Designing a minibinder for an acyl carrier protein

The site on this acyl carrier protein from Actinomycetes poses a mixed chemical problem. Leucine, valine and methionine side chains lie among acids, arginines and a serine. A binder has to cover the greasy surface while leaving the polar groups either in water or with a suitable partner.

The target sequence: MSNESIASILDRLLRAHLPNIGDDMVIGQHEPLSRLGLDSLGMVRLAMRMEREFQVDLPDGFLVPETFETPASIAVAVAALRPDLDIAS

The starting binder, 94 residues long: GMSLEEGRRILKEAREYLENNEEEIKKGWRIFRYFKGIADVARDIAGMSTDEFLELFEEFYNEQPEKESSGEKLLKALLKMVDYLEDVVEEKAN

Structure prediction before any mutation:
Amino acid sequence: MSNESIASILDRLLRAHLPNIGDDMVIGQHEPLSRLGLDSLGMVRLAMRMEREFQVDLPDGFLVPETFETPASIAVAVAALRPDLDIAS
Amino acid sequence: GMSLEEGRRILKEAREYLENNEEEIKKGWRIFRYFKGIADVARDIAGMSTDEFLELFEEFYNEQPEKESSGEKLLKALLKMVDYLEDVVEEKAN
Repeated sequence: MSNESIASILDRLLRAHLPNIGDDMVIGQHEPLSRLGLDSLGMVRLAMRMEREFQVDLPDGFLVPETFETPASIAVAVAALRPDLDIAS
Repeated sequence: GMSLEEGRRILKEAREYLENNEEEIKKGWRIFRYFKGIADVARDIAGMSTDEFLELFEEFYNEQPEKESSGEKLLKALLKMVDYLEDVVEEKAN
């Protein structure tokens, strides 16, 4: 059972699934994810991985561009689904 | 496991929703529920891992004309995935 925060899990997911993230890069919470290579197909791919990693069923309305604008926007949406998780490490 | 009859039902329900809601789906975005159902059929009947499912879905997506919006491409890729899996279900039924 992990004490991982939403931010920690999301950082790992973004690094694993976006092409423009360097190993030493700190991902800003308001960094536009499109600059890091996230597109519509990537949003679908990321959403499917998020269900496993956050142990949630994502609702029908989750997969919209607004949710995936920045790491912060994803984190807010996940926090609404998992209020028991800490937002930051 | 999922039976062939259950797989057929899931694909039929997904197709009906996708075809009857095309304009709303293209704008965003009540697609994820049916995406999961289709992926479950892929796993349980076709033996596809999530990675294999996404690779095939991505292939169908990239076949779509560049002029189409991303929503149109996602919708059409899902319908092609349903077509593929319906064929797999019917092959196993025979």

All structures and outcomes here come from computational prediction, not measurement, and real binding may differ. Each variant is built on the best design so far, called the reference, and compared with it.

The first replacement, Trp29→Tyr, alters a binder loop residue that rests against the target's Leu63 and Pro65. The predicted hold on the target is essentially unchanged, so the start remains the reference. Tyrosine only grazes target Val64, which suggests that the tryptophan's contacts contribute little in this setting.

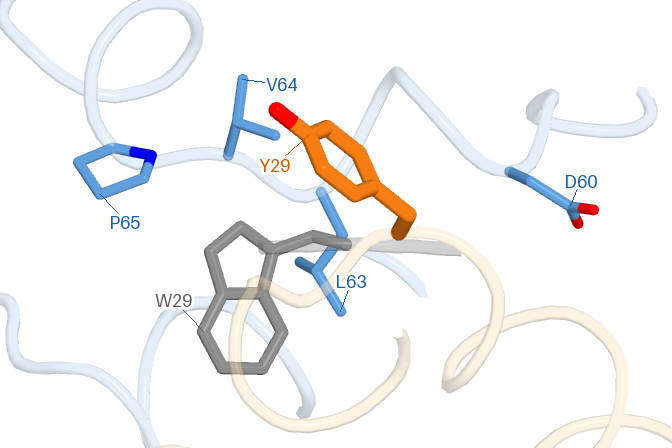
Trp29→Tyr, with the old side chain gray, the new one orange and target Asp60, Leu63, Val64 and Pro65 blue. In every panel, a dashed line is a polar contact in that particular model; the text goes by what most predictions agree on, which may be fewer bonds.

Lys36→Met, in the binder's second helix, removes a lysine that forms salt bridges with target Glu51 and Asp57. No net effect on modelled binding follows, and lysine stays. Methionine lies against target Met48 and Glu51, perhaps making up in packing what it loses in charge pairing.

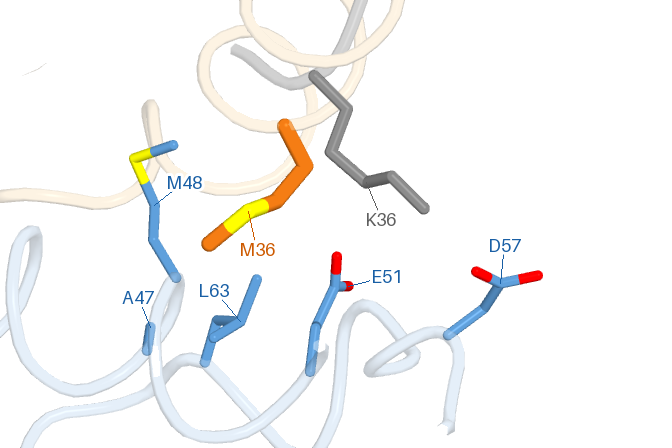
Lys36→Met near target Met48, Glu51 and Asp57.

In the third helix, Phe57→Leu replaces a ring that touches target Leu41. The predicted effect on binding is an improvement, and this variant becomes the reference. Leucine still meets Leu41, while binder Tyr61 gains a hydrogen bond to target Asp39. Binder Ser70 now touches Asp39 too, and bonds to the backbone of target Ser40. The smaller side chain may let these polar groups settle together.

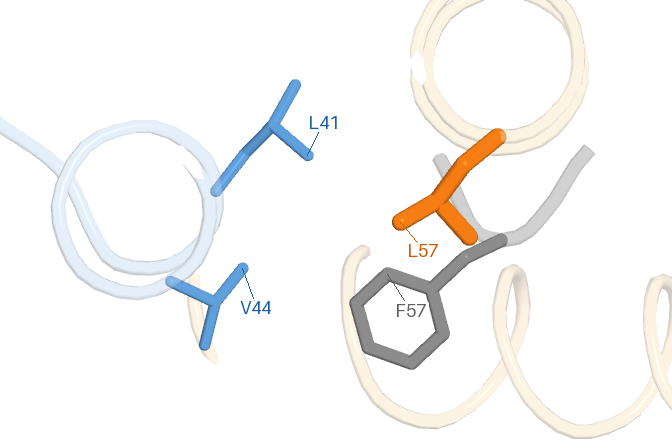
Phe57→Leu beside target Leu41 and Val44.

Ser70→Thr adds a methyl group to that serine, which sits in the fourth helix and hydrogen-bonds to both the side chain and the backbone of target Ser40. Predicted affinity is compromised, so serine is kept. Threonine retains the Asp39 contact and the side-chain bond but loses the backbone bond, possibly because branching restricts where its hydroxyl can point.

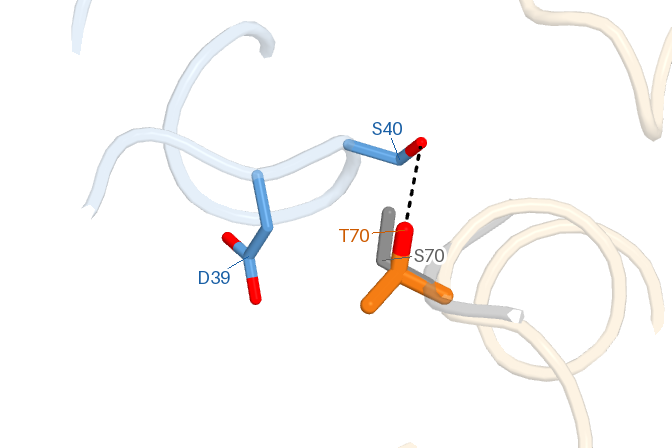
Ser70→Thr with target Asp39 and Ser40.

Ser70→His puts a ring in place of the same hydroxyl beside target Asp39 and Ser40. The modelled grip loosens, and the reference stands. Histidine touches Asp39 but bonds to Ser40 only through its own backbone. Binder Trp29 gains contacts, yet binder Tyr61 and Gly71 lose hydrogen bonds, and binder Arg33 loses its salt bridge to target Asp60. The extra bulk seems to shift the whole interface.

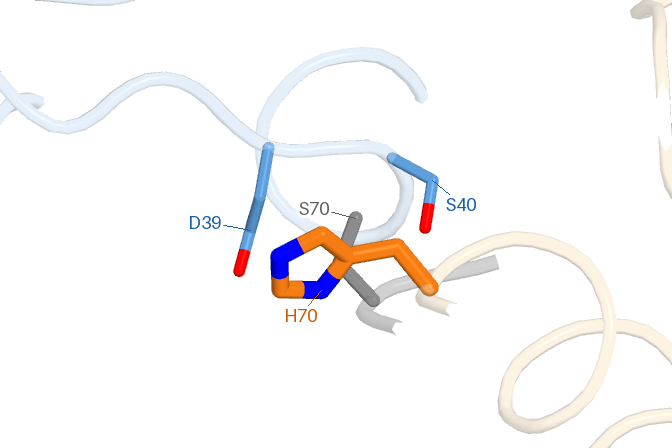
Ser70→His with target Asp39 and Ser40.

Back in the binder loop, Arg30→Val replaces an arginine that only brushes target Asp60. A large enhancement of predicted binding follows, and valine is carried forward. It nestles against target Leu63, and their backbones form a hydrogen bond. Binder Trp29 gains contact with target Pro65, and binder Ile31 with Asp60. Valine favors an extended backbone, which may help align the loop along the target.

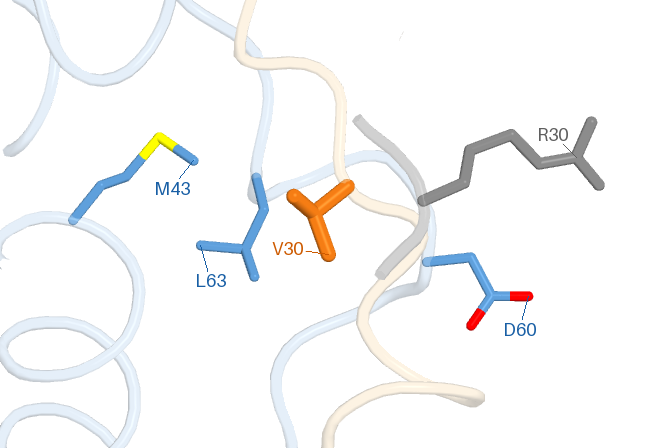
Arg30→Val near target Met43, Asp60 and Leu63.

Glu66→Pro changes another binder loop position, one with no lasting target contact. The computed effect is neutral, and glutamate stays. Proline makes no steady contact either, so any stiffening of this loop appears to matter little.

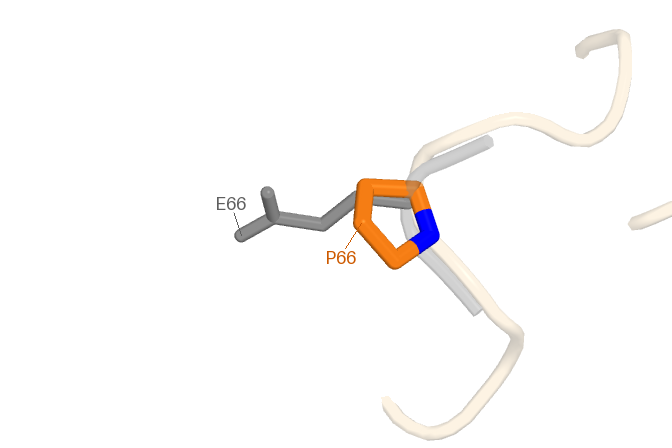
Glu66→Pro, with no target residue close enough to draw.

Leu74→Met alters a fourth-helix residue that lies against target Ser40 and Val44. Expected affinity falls, and the replacement is dropped. Methionine keeps Ser40 but trades Val44 for Leu41, while binder Phe32 gains a backbone hydrogen bond with target Asp60. Leucine's compact, branched shape probably fits this spot better than a longer side chain.

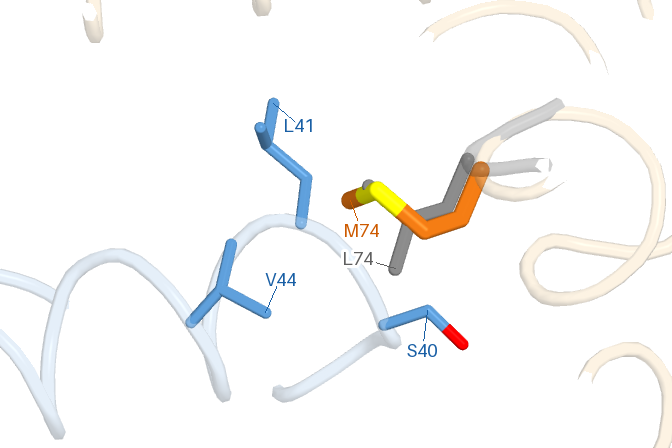
Leu74→Met beside target Ser40, Leu41 and Val44.

Phe32→Trp enlarges a second-helix ring that contacts target Glu51, Leu58 and Leu63. The predicted hold tightens, making this the new reference. Tryptophan keeps those partners and also reaches Ala47, Met48 and Asp60, with a hydrogen bond to Glu51 and a backbone-to-backbone bond with Asp60. Indole offers a broad nonpolar face and an NH donor, which likely suits a greasy patch edged by an acid.

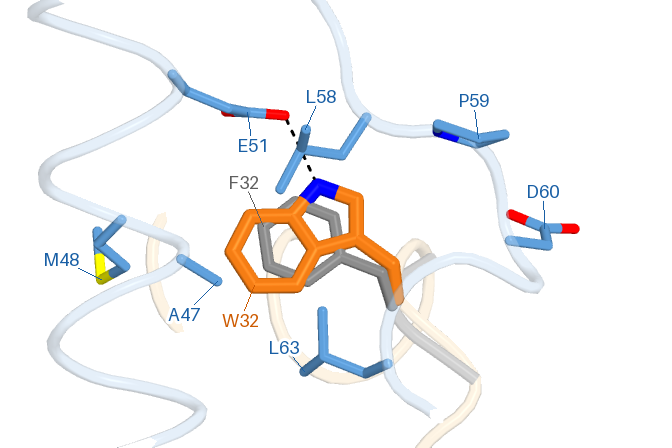
Phe32→Trp among target Ala47, Met48, Glu51, Leu58, Asp60 and Leu63.

One turn along the helix, Phe35→Arg replaces a ring covering target Val44 and Met48. Modelled binding is severely impaired, so phenylalanine remains. Arginine touches the same residues and forms a salt bridge with target Glu51, while binder Lys36 loses its own. The likely cost is a charge placed over nonpolar surface, with a salt bridge merely transferred in return.

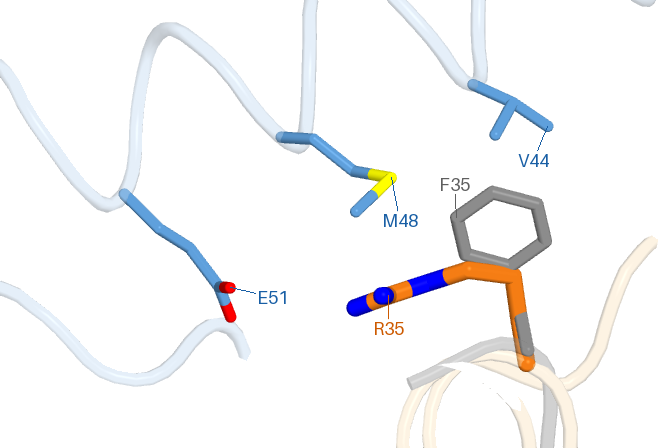
Phe35→Arg near target Val44, Met48 and Glu51.

Phe35→Val instead puts a small nonpolar group in place of the ring over Val44 and Met48. Judged against the reference, the predicted effect is neutral, and valine is not adopted. It hardly reaches either residue, and binder Val30 loses touch with target Met43, so none of these contacts seems essential.

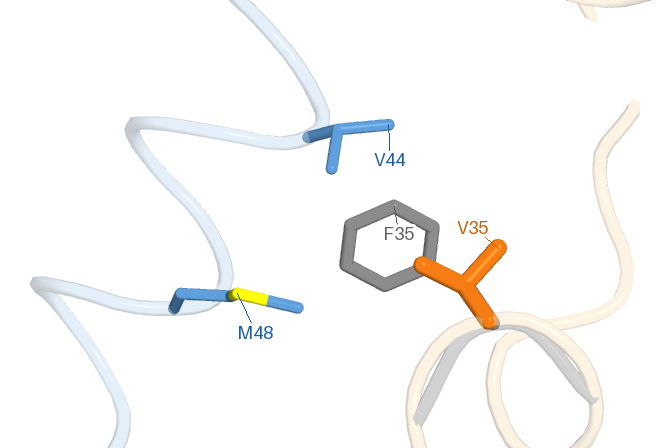
Phe35→Val beside target Val44 and Met48.

Leu74→Phe brings an aromatic ring to the leucine's place against target Ser40 and Val44. Computed affinity is compromised, and leucine stays. The ring keeps both contacts and adds Leu41, but binder Ser70 loses its Asp39 contact and its bond to the Ser40 backbone, and the Val30 contact with target Met43 lapses. The ring plausibly wedges the nearby polar partners apart.

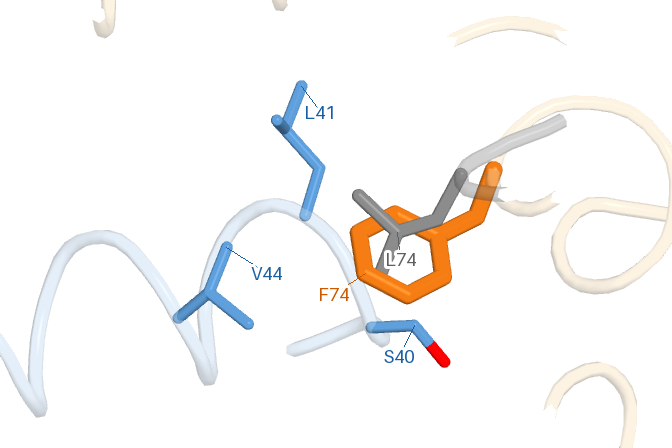
Leu74→Phe beside target Ser40, Leu41 and Val44.

Trp32→Gly removes the binder side chain that spans target Met48, Glu51, Leu63 and their neighbors. The hold is predicted to loosen, and tryptophan is retained. Glycine only skims Asp60 and Leu63, the position's hydrogen bonds vanish, and binder Val30 leaves target Met43. The loss probably reflects uncovered target surface, perhaps compounded by glycine's poor helix formation.

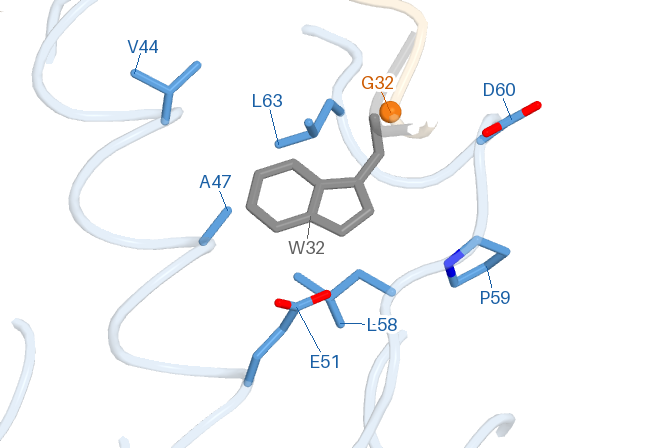
Trp32→Gly among target Ala47, Glu51, Leu58, Asp60 and Leu63.

Val30→His changes the loop residue that touches target Met43 and Leu63 and pairs with the Leu63 backbone. What follows is impaired binding in the model, so valine stays. Histidine scarcely meets Leu63 and lacks the backbone bond. Binder Ile31 and Trp32 both let go of target Asp60, although Trp32 gains a bond to the backbone of target Leu58. Like arginine, histidine seems less able to seat this loop.

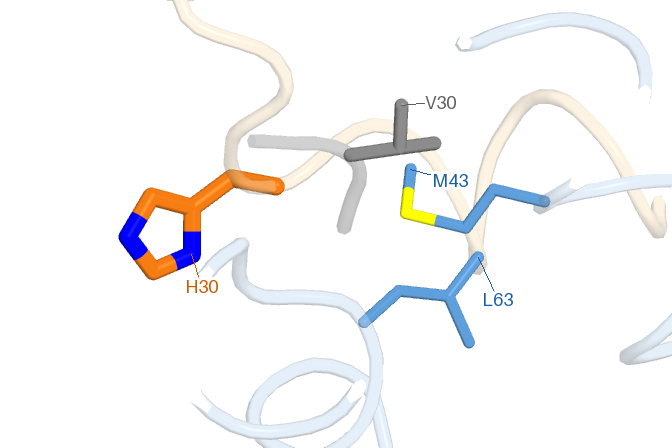
Val30→His near target Met43 and Leu63.

Leu74→Tyr places a phenol where leucine meets target Ser40 and Val44. The effect is a large reduction in predicted binding, and the reference stands. As with phenylalanine, Leu41 is gained while binder Ser70 and Val30 lose contacts. Crowding is again likely. The contacts do not explain the greater penalty, though a hydroxyl shielded from water could contribute.

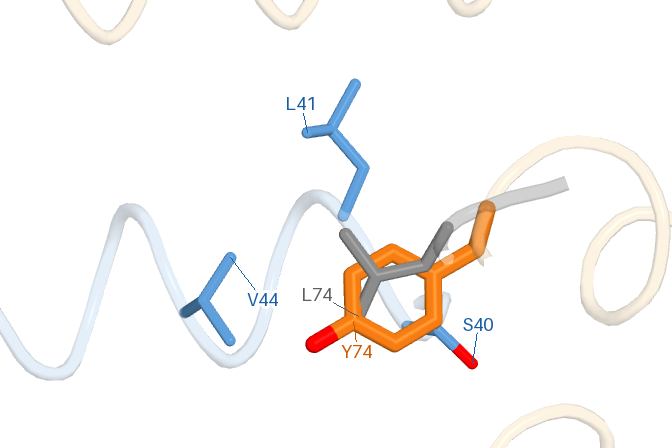
Leu74→Tyr beside target Ser40, Leu41 and Val44.

Tyr61→Leu replaces a third-helix residue that leans on target Leu41 and hydrogen-bonds to Asp39. Predicted affinity is heavily compromised, so tyrosine is kept. Leucine preserves the Leu41 contact but cannot make the bond, and binder Val30 slips from target Met43. Leaving the Asp39 carboxylate without this donor is probably the main cost.

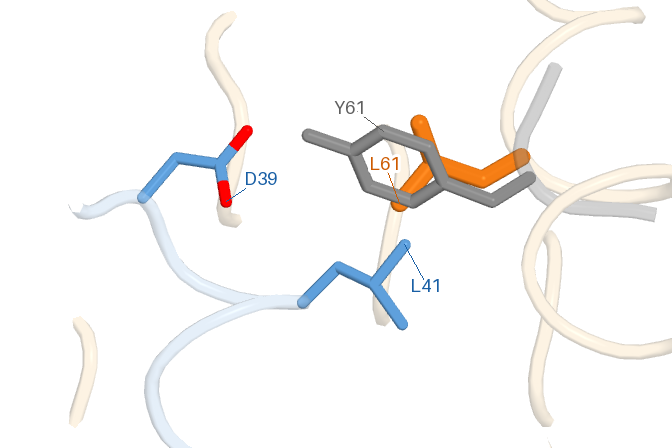
Tyr61→Leu with target Asp39 and Leu41.

Thr50→Glu adds a charge to a third-helix position touching target Met48. The modelled hold is about the same, and threonine remains. Glutamate keeps that contact and forms salt bridges with target Arg49 and Arg52. Such pairs compete with water, which may explain why they bring no gain.

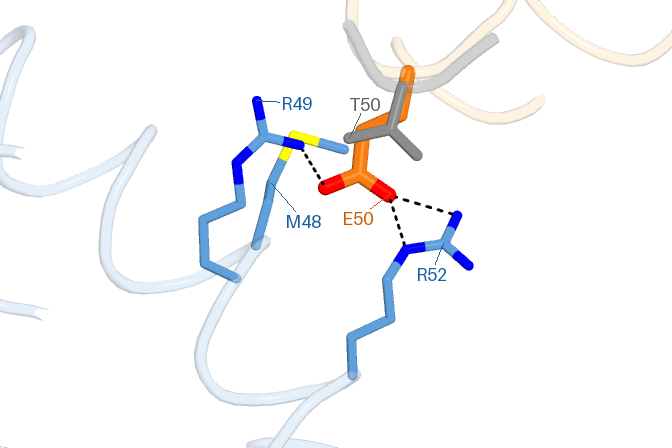
Thr50→Glu near target Met48, Arg49 and Arg52.

Phe35→Ile exchanges the binder ring over target Val44 and Met48 for a branched hydrocarbon. No net change in expected binding follows, and phenylalanine stays. Like valine, isoleucine makes only glancing contact with both, suggesting that nonpolar character matters more here than size.

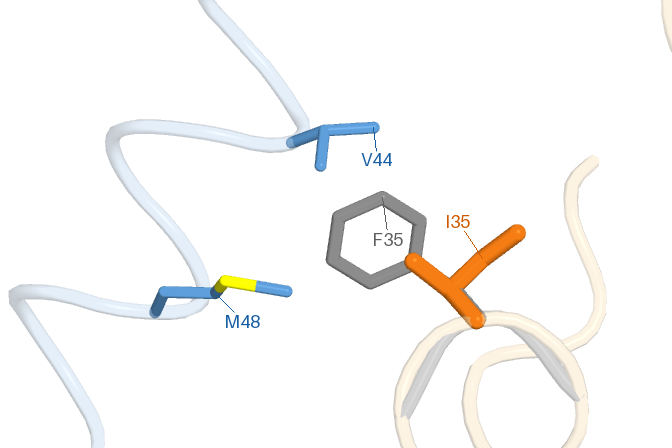
Phe35→Ile beside target Val44 and Met48.

Ala39→Ser adds a hydroxyl to a second-helix binder residue in contact with target Met48. Predicted affinity is essentially unaltered, and alanine is kept. Serine makes the same contact and is probably small enough to leave the packing undisturbed.

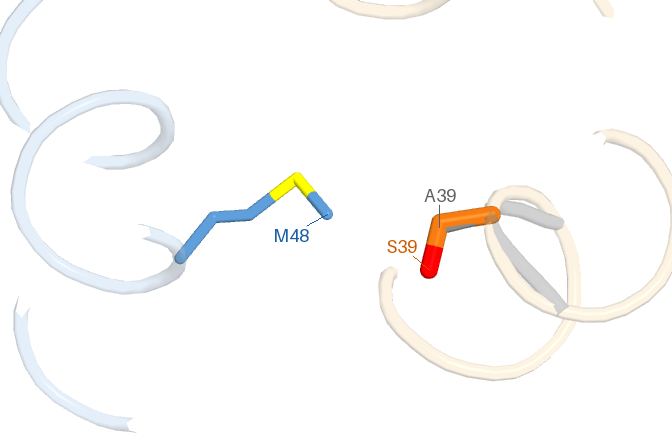
Ala39→Ser beside target Met48.

The best design overall carries Arg30→Val/Phe32→Trp/Phe57→Leu. It is predicted to bind far better than the start, and its interface is modelled with confidence.

Its sequence: GMSLEEGRRILKEAREYLENNEEEIKKGWVIWRYFKGIADVARDIAGMSTDEFLELLEEFYNEQPEKESSGEKLLKALLKMVDYLEDVVEEKAN

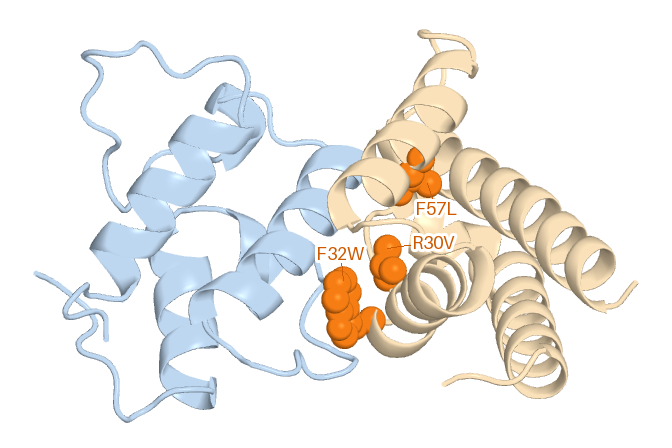
The final complex, with the target pale blue, the binder pale orange and the side chains that differ from the start as orange spheres.

Around target Asp39, Ser40 and Leu41, the predictions favor closely fitted hydrogen bonds from binder Tyr61 and Ser70, with compact leucines at binder positions 57 and 74. Larger side chains at 57, 70 or 74 fare worse, even when they touch more of the target, as does leucine in place of Tyr61.

Toward target Glu51, Asp60 and Leu63, they favor valine at binder position 30, where the two backbones pair, and a broad, hydrogen-bonding tryptophan at 32. Large polar residues at 30 and glycine at 32 are best avoided. Between these regions, binder position 35 accepts nonpolar side chains of several sizes over target Val44 and Met48, but arginine is strongly disfavored. Added salt bridges from position 50 bring no predicted benefit. What this target appears to want most is nonpolar packing sized so that the neighboring hydrogen bonds can form.